The target was a dihydrodipicolinate synthase family protein from Pseudomonadota, possibly a single domain of it.

Target sequence: MKTIEGIIPVMLTPFTADNKIDYLGLKRLIDWYIENGADALFAVCHESSEMQYLTLEERVELASFVVEYSQQRVPVIASGHISDDLEQQIQELNAMAATGIDALVLVTNHLDPHNEGTTVFLRTLDALLMSLPESMALGLYECPAPYRRLLTDEELLYCAQSGRFQILKDVSCDLPTVTRRVQLTQHTPMTIVNANAAIAWEAMLAGSKGF

Starting minibinder sequence: SLSPKQISLFLFLILQSGTNEEEQEEVMEAVIRIIKELIKNNKDDEVRKAYEKLKEAKGKNFEEFSIAFDKALKVMF

A model of the two together, with the target as the first chain:
């Protein structure tokens, strides 16, 4: 498994005037990011990729396109689940896992949609882990929408020590938190990549592995 | 450590992230800090390369970078 780190732009989903995915624009964006030194691409992400407005078939098509067009020039990671229902999440995530992405990114708020706490989070996580391909490298993203569900240290260590997760996209927006999470995960396969632009430089100096 | 190409991409992504006036001010301050740190560490060439690269892309991100660059230079000189 490759380490996923460095500069990881979230792929914007360009749309035509009739609200279809502009694949010509997407080709140009992929080439531009890779030419300028992106270390990986994050396709099908909630905020910039507008995934909540795409059907599952469109999310799968988008991820497959980014994988195919990149031709392994860089790793491609993607999210793709938007449902709060466990059975539907399993369906969505398995469809995304089949696209050839290098890591499948779980959005933390979907594992605890009602903010009930660690027991619910870990129970849902374990069910997903049992239902997803064991060979599929995973990631985590603390997406701000619909609500920003930050991992507790217990949850972070559980994921990091499981050996199933390669990356956390940290949205704590707090340099001391990023610094502490880097320390907690430093002997695990999981890397911390900071999502907050305002602290991005300092977070890298503190040991986060990307932005 | 970031290569010279990656410095310009990094700055571009930081500038692109501001979606309202408050966030834009925060990312501008971050870019100014980064430029000052790069100049302090004798990375002037990397800052110049980032300027030229963002100039090629044009638009809002270049205008904001140019403002940040000028502010960083005024403080340094």
């Amino acid at each position: 498994m490759k380490t996923i780190e460095g500069i990881i732009p979230v792929m914007l989903t360009p749309f035509t005037a009739d609200n279809k995915i502009d694949y010509l624009g997407l080709k140009r964006l992929i080439d531009w990011y890779i030419e300028n030194g992106a270390d990986a691409l994050f396709a099908v992400c909630h905020e910039s990729s507008e995934m909540q407005y795409l059907t599952l078939e469109e999310r799968v098509e988008l991820a497959s396109f980014v994988v195919e067009y990149s031709q392994q020039r860089v790793p491609v990671i993607a999210s793709g689940h938007i449902s709060d229902d466990l059975e539907q999440q399993i369906q969505e995530l398995n469809a995304m896992a089949a696209t050839g992405i290098d890591a499948l990114v779980l959005v933390t708020n979907h594992l605890d949609p009602h903010n009930e706490g660690t027991t619910v989070f870990l129970r849902t996580l374990d069910a997903l882990l049992m239902s997803l391909p064991e060979s599929m490298a995973l990631g985590l993203y603390e997406c701000p929408a619909p609500y920003r569900r930050l991992l507790t240290d217990e949850e972070l260590l559980y994921c990091a020590q499981s050996g199933r997760f390669q990356i956390l996209k940290d949205v704590s927006c707090d340099l001391p938190t990023v610094t502490r999470r880097v320390q907690l995960t430093q002997h695990t396969p999981m890397t911390i990549v900071n999502a907050n632009a305002a602290i991005a430089w300092e977070a890298m100096l503190a040991g986060s592995k990307g932005f | 450590s970031l290569s010279p190409k990656q410095i310009s991409l990094f700055l571009f992504l930081i500038l692109q992230s501001g979606t309202n006036e408050e966030e834009q001010e925060e990312v501008m301050e971050a870019v100014i800090r980064i430029i000052k740190e790069l100049i302090k560490n004798n990375k002037d060439d990397e800052v110049r390369k980032a300027y030229e690269k963002l100039k090629e892309a044009k638009g809002k991100n270049f205008e904001e970078f140019s403002i940040a660059f000028d502010k960083a230079l005024k403080v340094m000189f």

All structures and binding effects described here, however plausible, were computed rather than measured.

Trial 1 introduced I14M+E37D into the binder. I14, in helix 1, had rested against target A197, A200 and F211, and E37, in helix 2, against target W201. The variant was predicted to be better able to bind the target, so it became the parent, the best design so far and the basis for further mutations. M14 kept A197 and F211, D37 only grazed W201, and binder L2 lost touch with target M204. Flexible methionine may have suited this nonpolar patch, but the contacts did not explain the gain, and neither mutation could be credited alone.

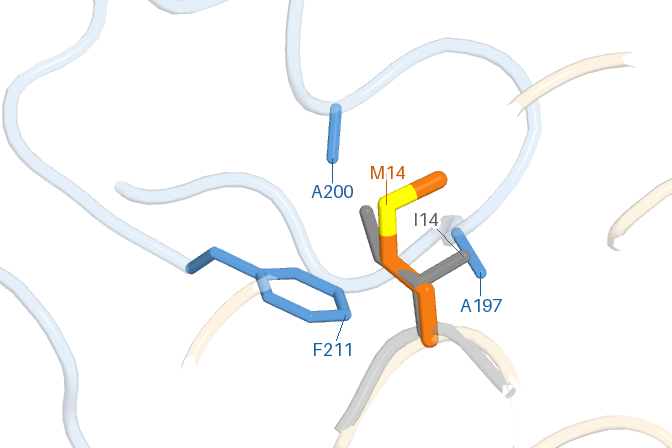
I14M beside target A197, A200 and F211, with the old side chain gray, the new one orange and target residues blue. Dashes in these pictures mark polar contacts in a single prediction; a bond that most other predictions lack is treated as absent in the text.

Trial 2 tested Q6H+V27M. Q6, in helix 1, lay against target I7 and G37 and hydrogen-bonded to D39 and the G37 backbone, while V27, in helix 2, only brushed target A197. For predicted binding, the pair was harmful, and the parent stayed. H6 kept the hydrogen bonds but lost the packing, and M27 reached A197 and A198. Binder R33 also lost its hydrogen bond to the target A198 backbone, so the added bulk may have disturbed neighboring interactions.

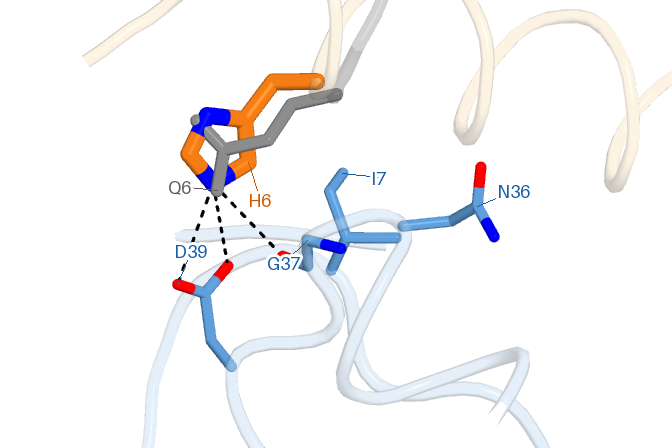
Q6H near target I7, N36, G37 and D39.

Trial 3 made L38V, shortening a helix 2 leucine that leaned on target W201. The change was computed to be roughly neutral for binding and was not kept. V38 had no lasting contact with the target, which suggested that this leucine's contribution was modest.

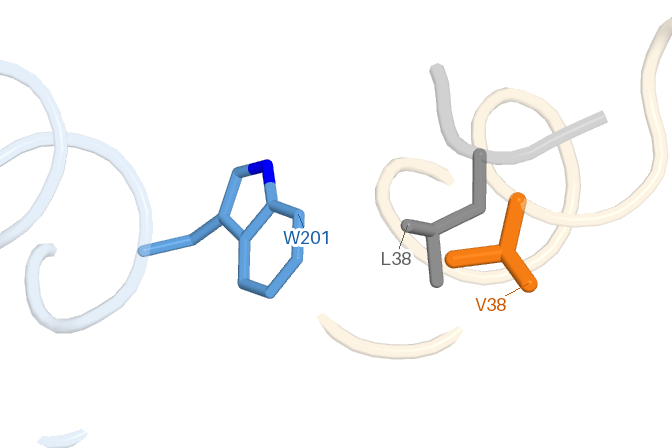
L38V near target W201.

Trial 4 tried R33W in helix 2. The arginine formed a salt bridge with target E202 and a hydrogen bond to the A198 backbone. In the model, the mutation was a setback. W33 made neither interaction and only skimmed target W201, so an uncharged ring was probably a poor substitute for a long, positive hydrogen-bond donor.

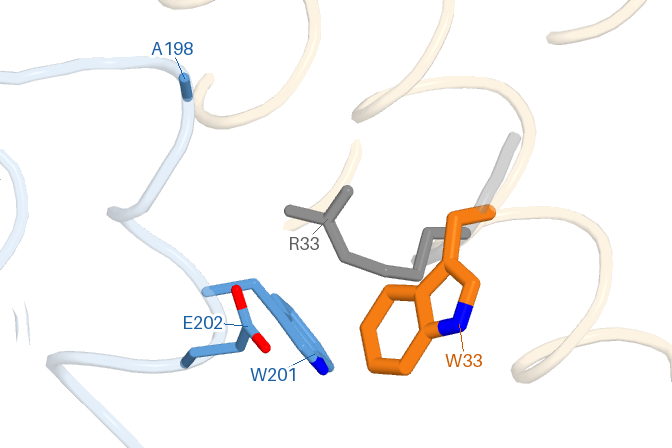
R33W with target A198, W201 and E202.

Trial 5 combined L9V+A30H. L9, in helix 1, nestled among target I7, W32, Y33, N36 and A38, and A30, in helix 2, lightly touched target A197 and A198. Predicted binding was sharply down, and the binder could not be placed reliably on the target. With no new contacts to read, the cause remained open: valine may have underfilled its hollow, or histidine may have crowded the space alanine had occupied.

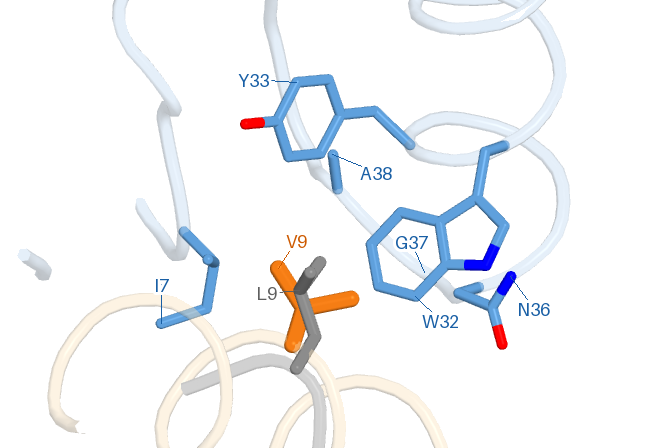
L9V and target I7, W32, Y33, N36, G37 and A38.

Trial 6 made K5R+F10Y in helix 1. K5 touched target N36 and hydrogen-bonded to the E35 backbone, while F10 sat against target A200, W201, M204 and F211. This variant was expected to be far less able to bind. Both new residues kept those contacts, and Y10 added a hydrogen bond to the W201 backbone. However, binder L9 lost target Y33 and binder M14 lost target F211, hinting that the larger side chains had shifted the helix.

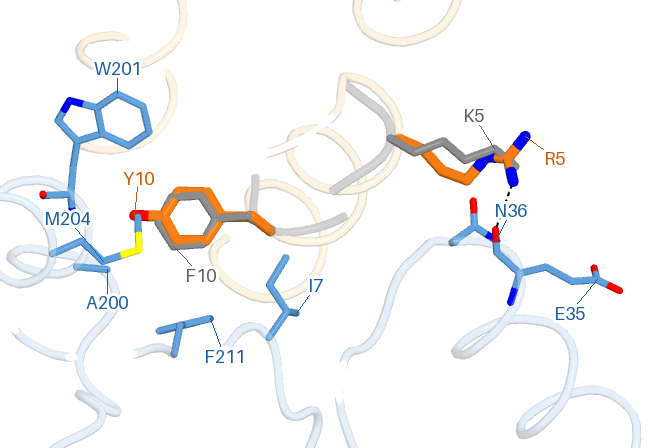
K5R+F10Y with target E35, N36, A200, W201, M204 and F211.

Trial 7 tested Q6L+D37L, replacing the glutamine that bonded to target G37 and D39 and the aspartate at the edge of target W201. The pair was very harmful to modelled binding, and no trustworthy bound arrangement emerged. Leucine's side chain cannot form hydrogen bonds, which offered a likely cost at position 6, although D37L could also have contributed.

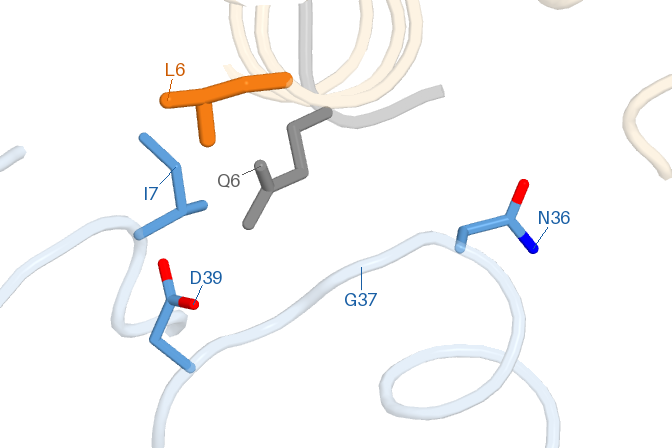
Q6L and target I7, N36, G37 and D39.

Trial 8 paired L9M+R33K. L9 occupied the hollow by target W32 and Y33, and R33 engaged target A198 and E202. The change was predicted to hurt binding. M9 retained its neighbors except A38, and K33 kept the salt bridge but lost the backbone hydrogen bond. Lysine preserves charge without arginine's broad hydrogen-bonding head, and methionine preserves nonpolar character without leucine's branched shape, so either could have fitted less well.

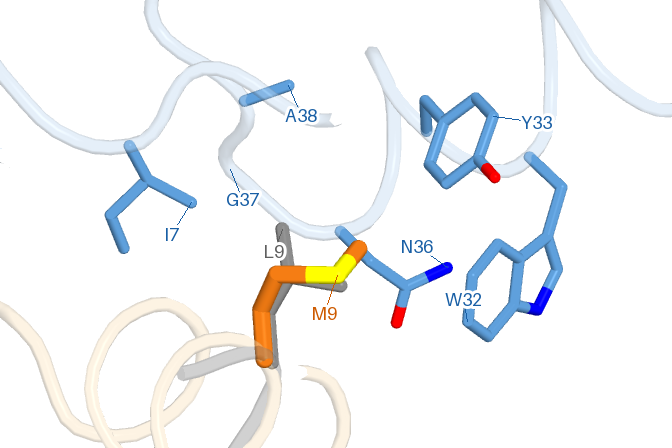
L9M among target I7, W32, Y33, N36, G37 and A38.

Trial 9 introduced Q6E+L13E in helix 1, where Q6 bonded to target G37 and D39 and L13 touched target P9. The computed result was a major setback. E6 lost the hydrogen bonds and placed a negative charge beside the negative D39. E13 hydrogen-bonded to target Y33 and lay against it and F211, but brought a charge into largely nonpolar surroundings. Charge repulsion and the cost of shedding water were both plausible penalties.

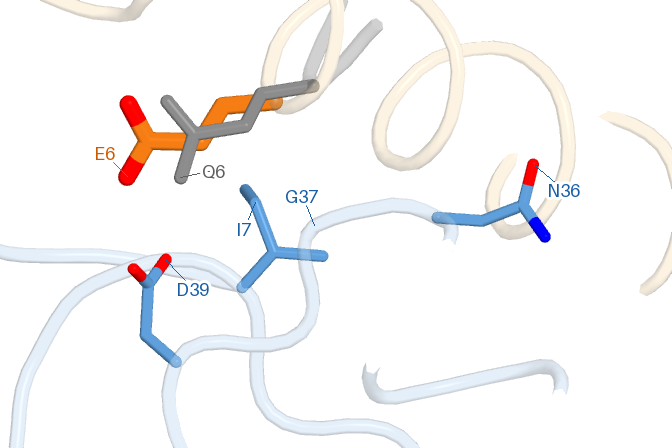
Q6E beside target I7, N36, G37 and D39.

Trial 10 tested F10Y alone, at the phenylalanine resting on target A200, W201, M204 and F211. Modelled binding was down. Y10 kept that packing and added hydrogen bonds to the A200 and W201 backbones, but these may not have repaid the cost of fitting a polar hydroxyl into a nonpolar pocket. The drop was smaller than in trial 6, suggesting that K5R had added a penalty there.

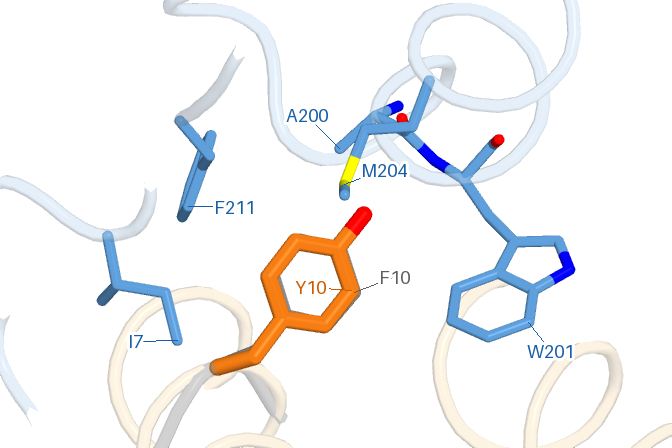
F10Y against target I7, A200, W201, M204 and F211.

Trial 11 made L13F, enlarging the leucine that touched target P9. The mutation was predicted to leave the binder much less able to bind. F13 reached target I7, Y33 and F211 as well as P9, and binder D37 gained a hydrogen bond to target W201. These added contacts did not account for the loss, although the rigid ring may have been too bulky to settle comfortably.

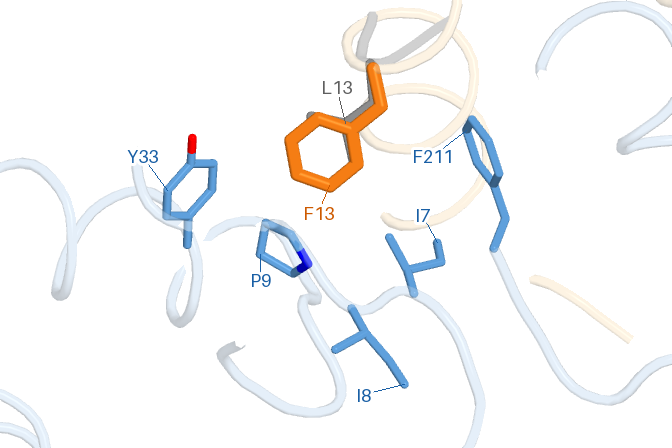
L13F with target I7, I8, P9, Y33 and F211.

Trial 12 tried R33P, again replacing the arginine that held target E202 and the A198 backbone. For computed binding, this was harmful. P33 made no persistent target contact. Losing both polar interactions was the simplest explanation, and proline, which lacks a backbone amide hydrogen, may also have strained helix 2.

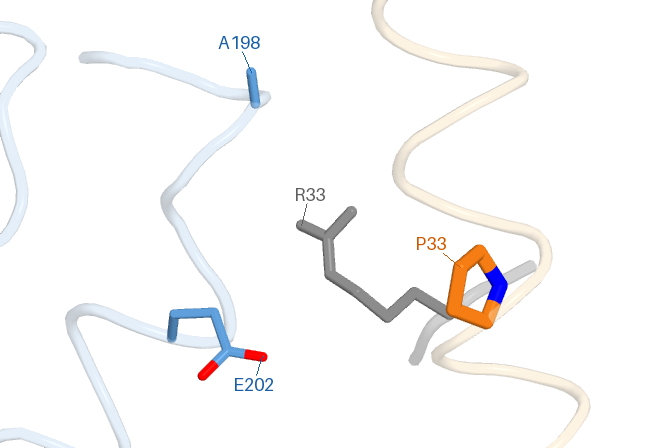
R33P near target A198 and E202.

Trial 13 combined L2F+Q6E. L2, in the loop before helix 1, touched target I7, and Q6 bonded to target G37 and D39. The change hurt predicted binding badly. F2 lay on target M204 instead, while E6 touched I7 and D39 without the hydrogen bonds. Both Q6E variants had put like charges together and fared poorly in the model, which pointed to repulsion, though neither isolated the mutation.

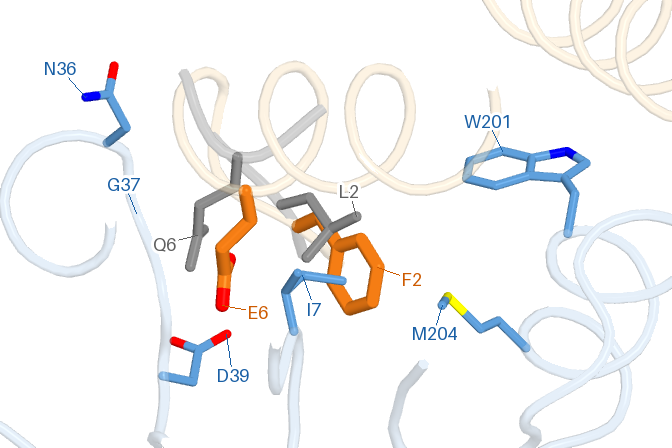
L2F+Q6E with target I7, G37, D39, W201 and M204.

Trial 14 made F12H+L13V in helix 1, where F12 rested on target W32 and L13 on target P9. The modelled outcome was a setback. H12 scarcely reached W32, and V13 touched target F211 in place of P9. The smaller, more polar histidine probably covered the tryptophan less well, and valine may have been too short, but their effects could not be separated.

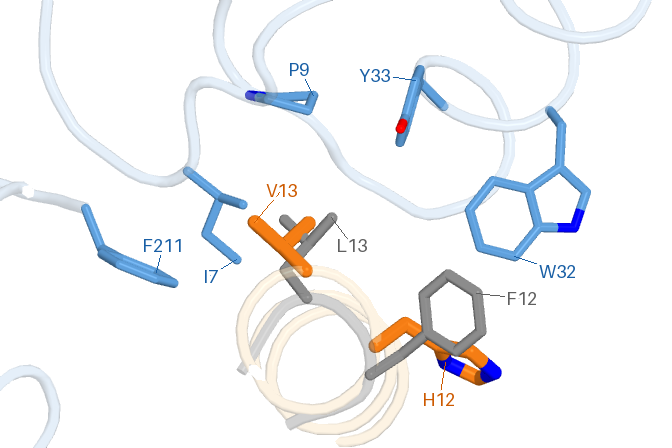
F12H+L13V near target I7, P9, W32, Y33 and F211.

Trial 15 tested F10Y+R33Y, altering the phenylalanine in the pocket by target W201 and F211 and the arginine paired with target E202. Predicted binding fell steeply. Y10 again bonded to the A200 and W201 backbones. Y33 of the binder lay against W201 and hydrogen-bonded to E202, but lacked the salt bridge and the bond to A198. The fall exceeded that of F10Y alone, consistent with a further cost from losing arginine.

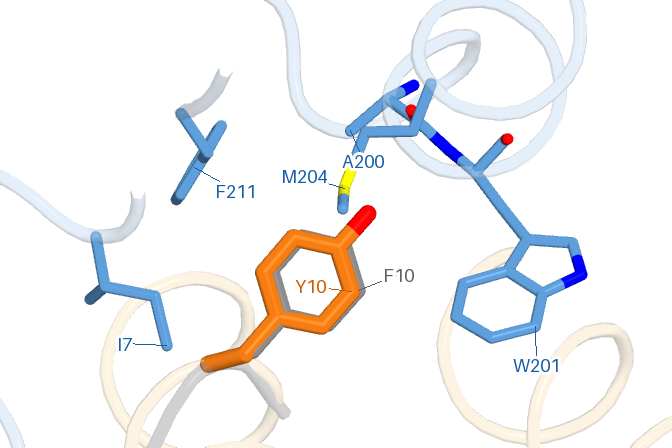
F10Y beside target I7, A200, W201, M204 and F211.

Trial 16 introduced F69L in helix 4, at a residue with no stable target contact. The variant was expected to be better able to bind and became the parent. L69 also stayed clear of the target, but binder D37 gained a hydrogen bond to target W201. Repacking within the binder may have adjusted its helices, though that bond had also appeared with L13F and could not explain the gain by itself.

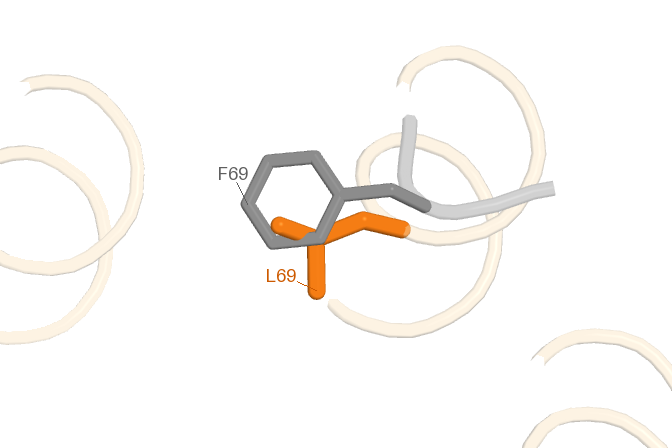
F69L, with no target residue close enough to be drawn.

Trial 17 made F10M in the new parent, replacing the ring that lay on target A200, W201, M204 and F211. This was beneficial for predicted binding and was carried forward. M10 gave up A200, kept the others and reached target I7. Together with the tyrosine results, this suggested that the pocket preferred a nonpolar side chain, and that a flexible one fitted better than a rigid ring.

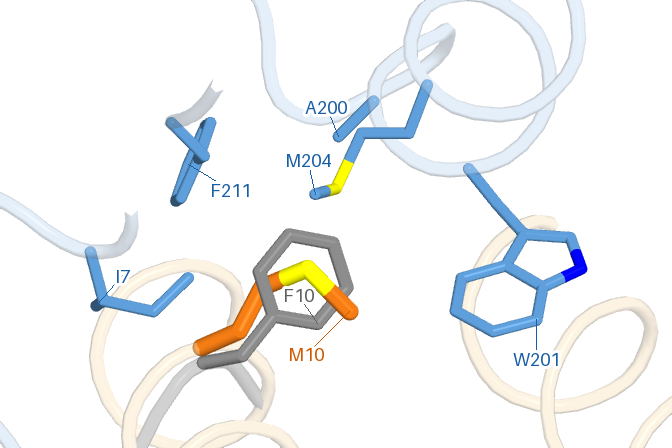
F10M among target I7, A200, W201, M204 and F211.

Trial 18 paired S17A+I34T. S17, in helix 1, just reached target A197, and I34, in helix 2, rested on target W201. The change was computed to help binding, and both mutations were kept. A17 and T34 held the same contacts as their predecessors, while binder M14 now reached target A200. Alanine may have steadied helix 1, or the smaller threonine may have allowed a closer fit, but neither was tested alone.

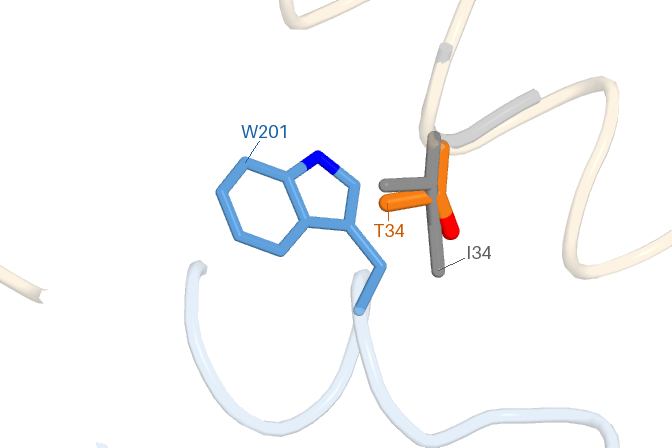
I34T against target W201.

The best design overall came from trial 18 and carried F10M+I14M+S17A+I34T+E37D+F69L. It was predicted to bind far better than the starting design, with a confidently modelled interface.

Final sequence: SLSPKQISLMLFLMLQAGTNEEEQEEVMEAVIRTIKDLIKNNKDDEVRKAYEKLKEAKGKNFEEFSIALDKALKVMF

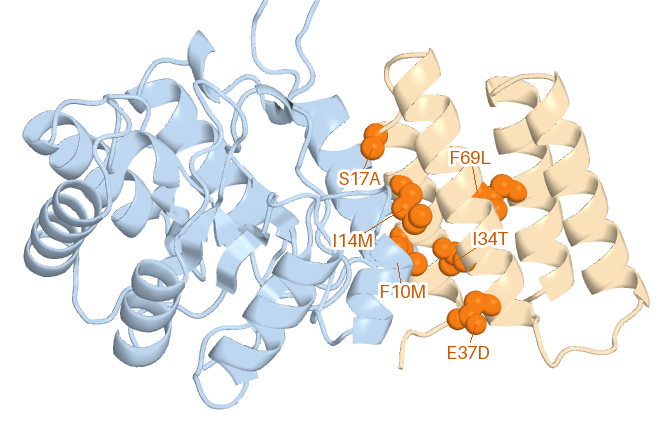
The whole final complex, with the target pale blue, the binder pale orange and side chains that differ from the start as orange spheres.

For this target, the predictions favored a nonpolar face on binder helix 1, bordered by specific polar contacts. That face used leucine at 9 against target I7, W32 and Y33, methionine at 10 against I7, W201 and F211, phenylalanine at 12 on W32, leucine at 13 by P9 and F211, and methionine at 14 by A197, A200 and F211. At its borders, they favored binder K5 bonding to the target E35 backbone, neutral Q6 bonding to target D39, and R33 engaging both target E202 and the A198 backbone. Helix 2 also placed a small A30 against target A198 and T34, D37 and L38 around target W201, while leucine was preferred at 69, away from the interface. Of these preferences, only those at 10, 13, 33 and 69 were backed by single mutations that changed predicted binding.

The predictions argued against a negative charge facing target D39, tyrosine at binder position 10, a charged, bulkier or shorter residue at 13, and the loss of arginine at 33. Extra contacts and hydrogen bonds were no guarantee of better predicted binding, which seemed to depend more on matching each side chain's size and polarity to its surroundings.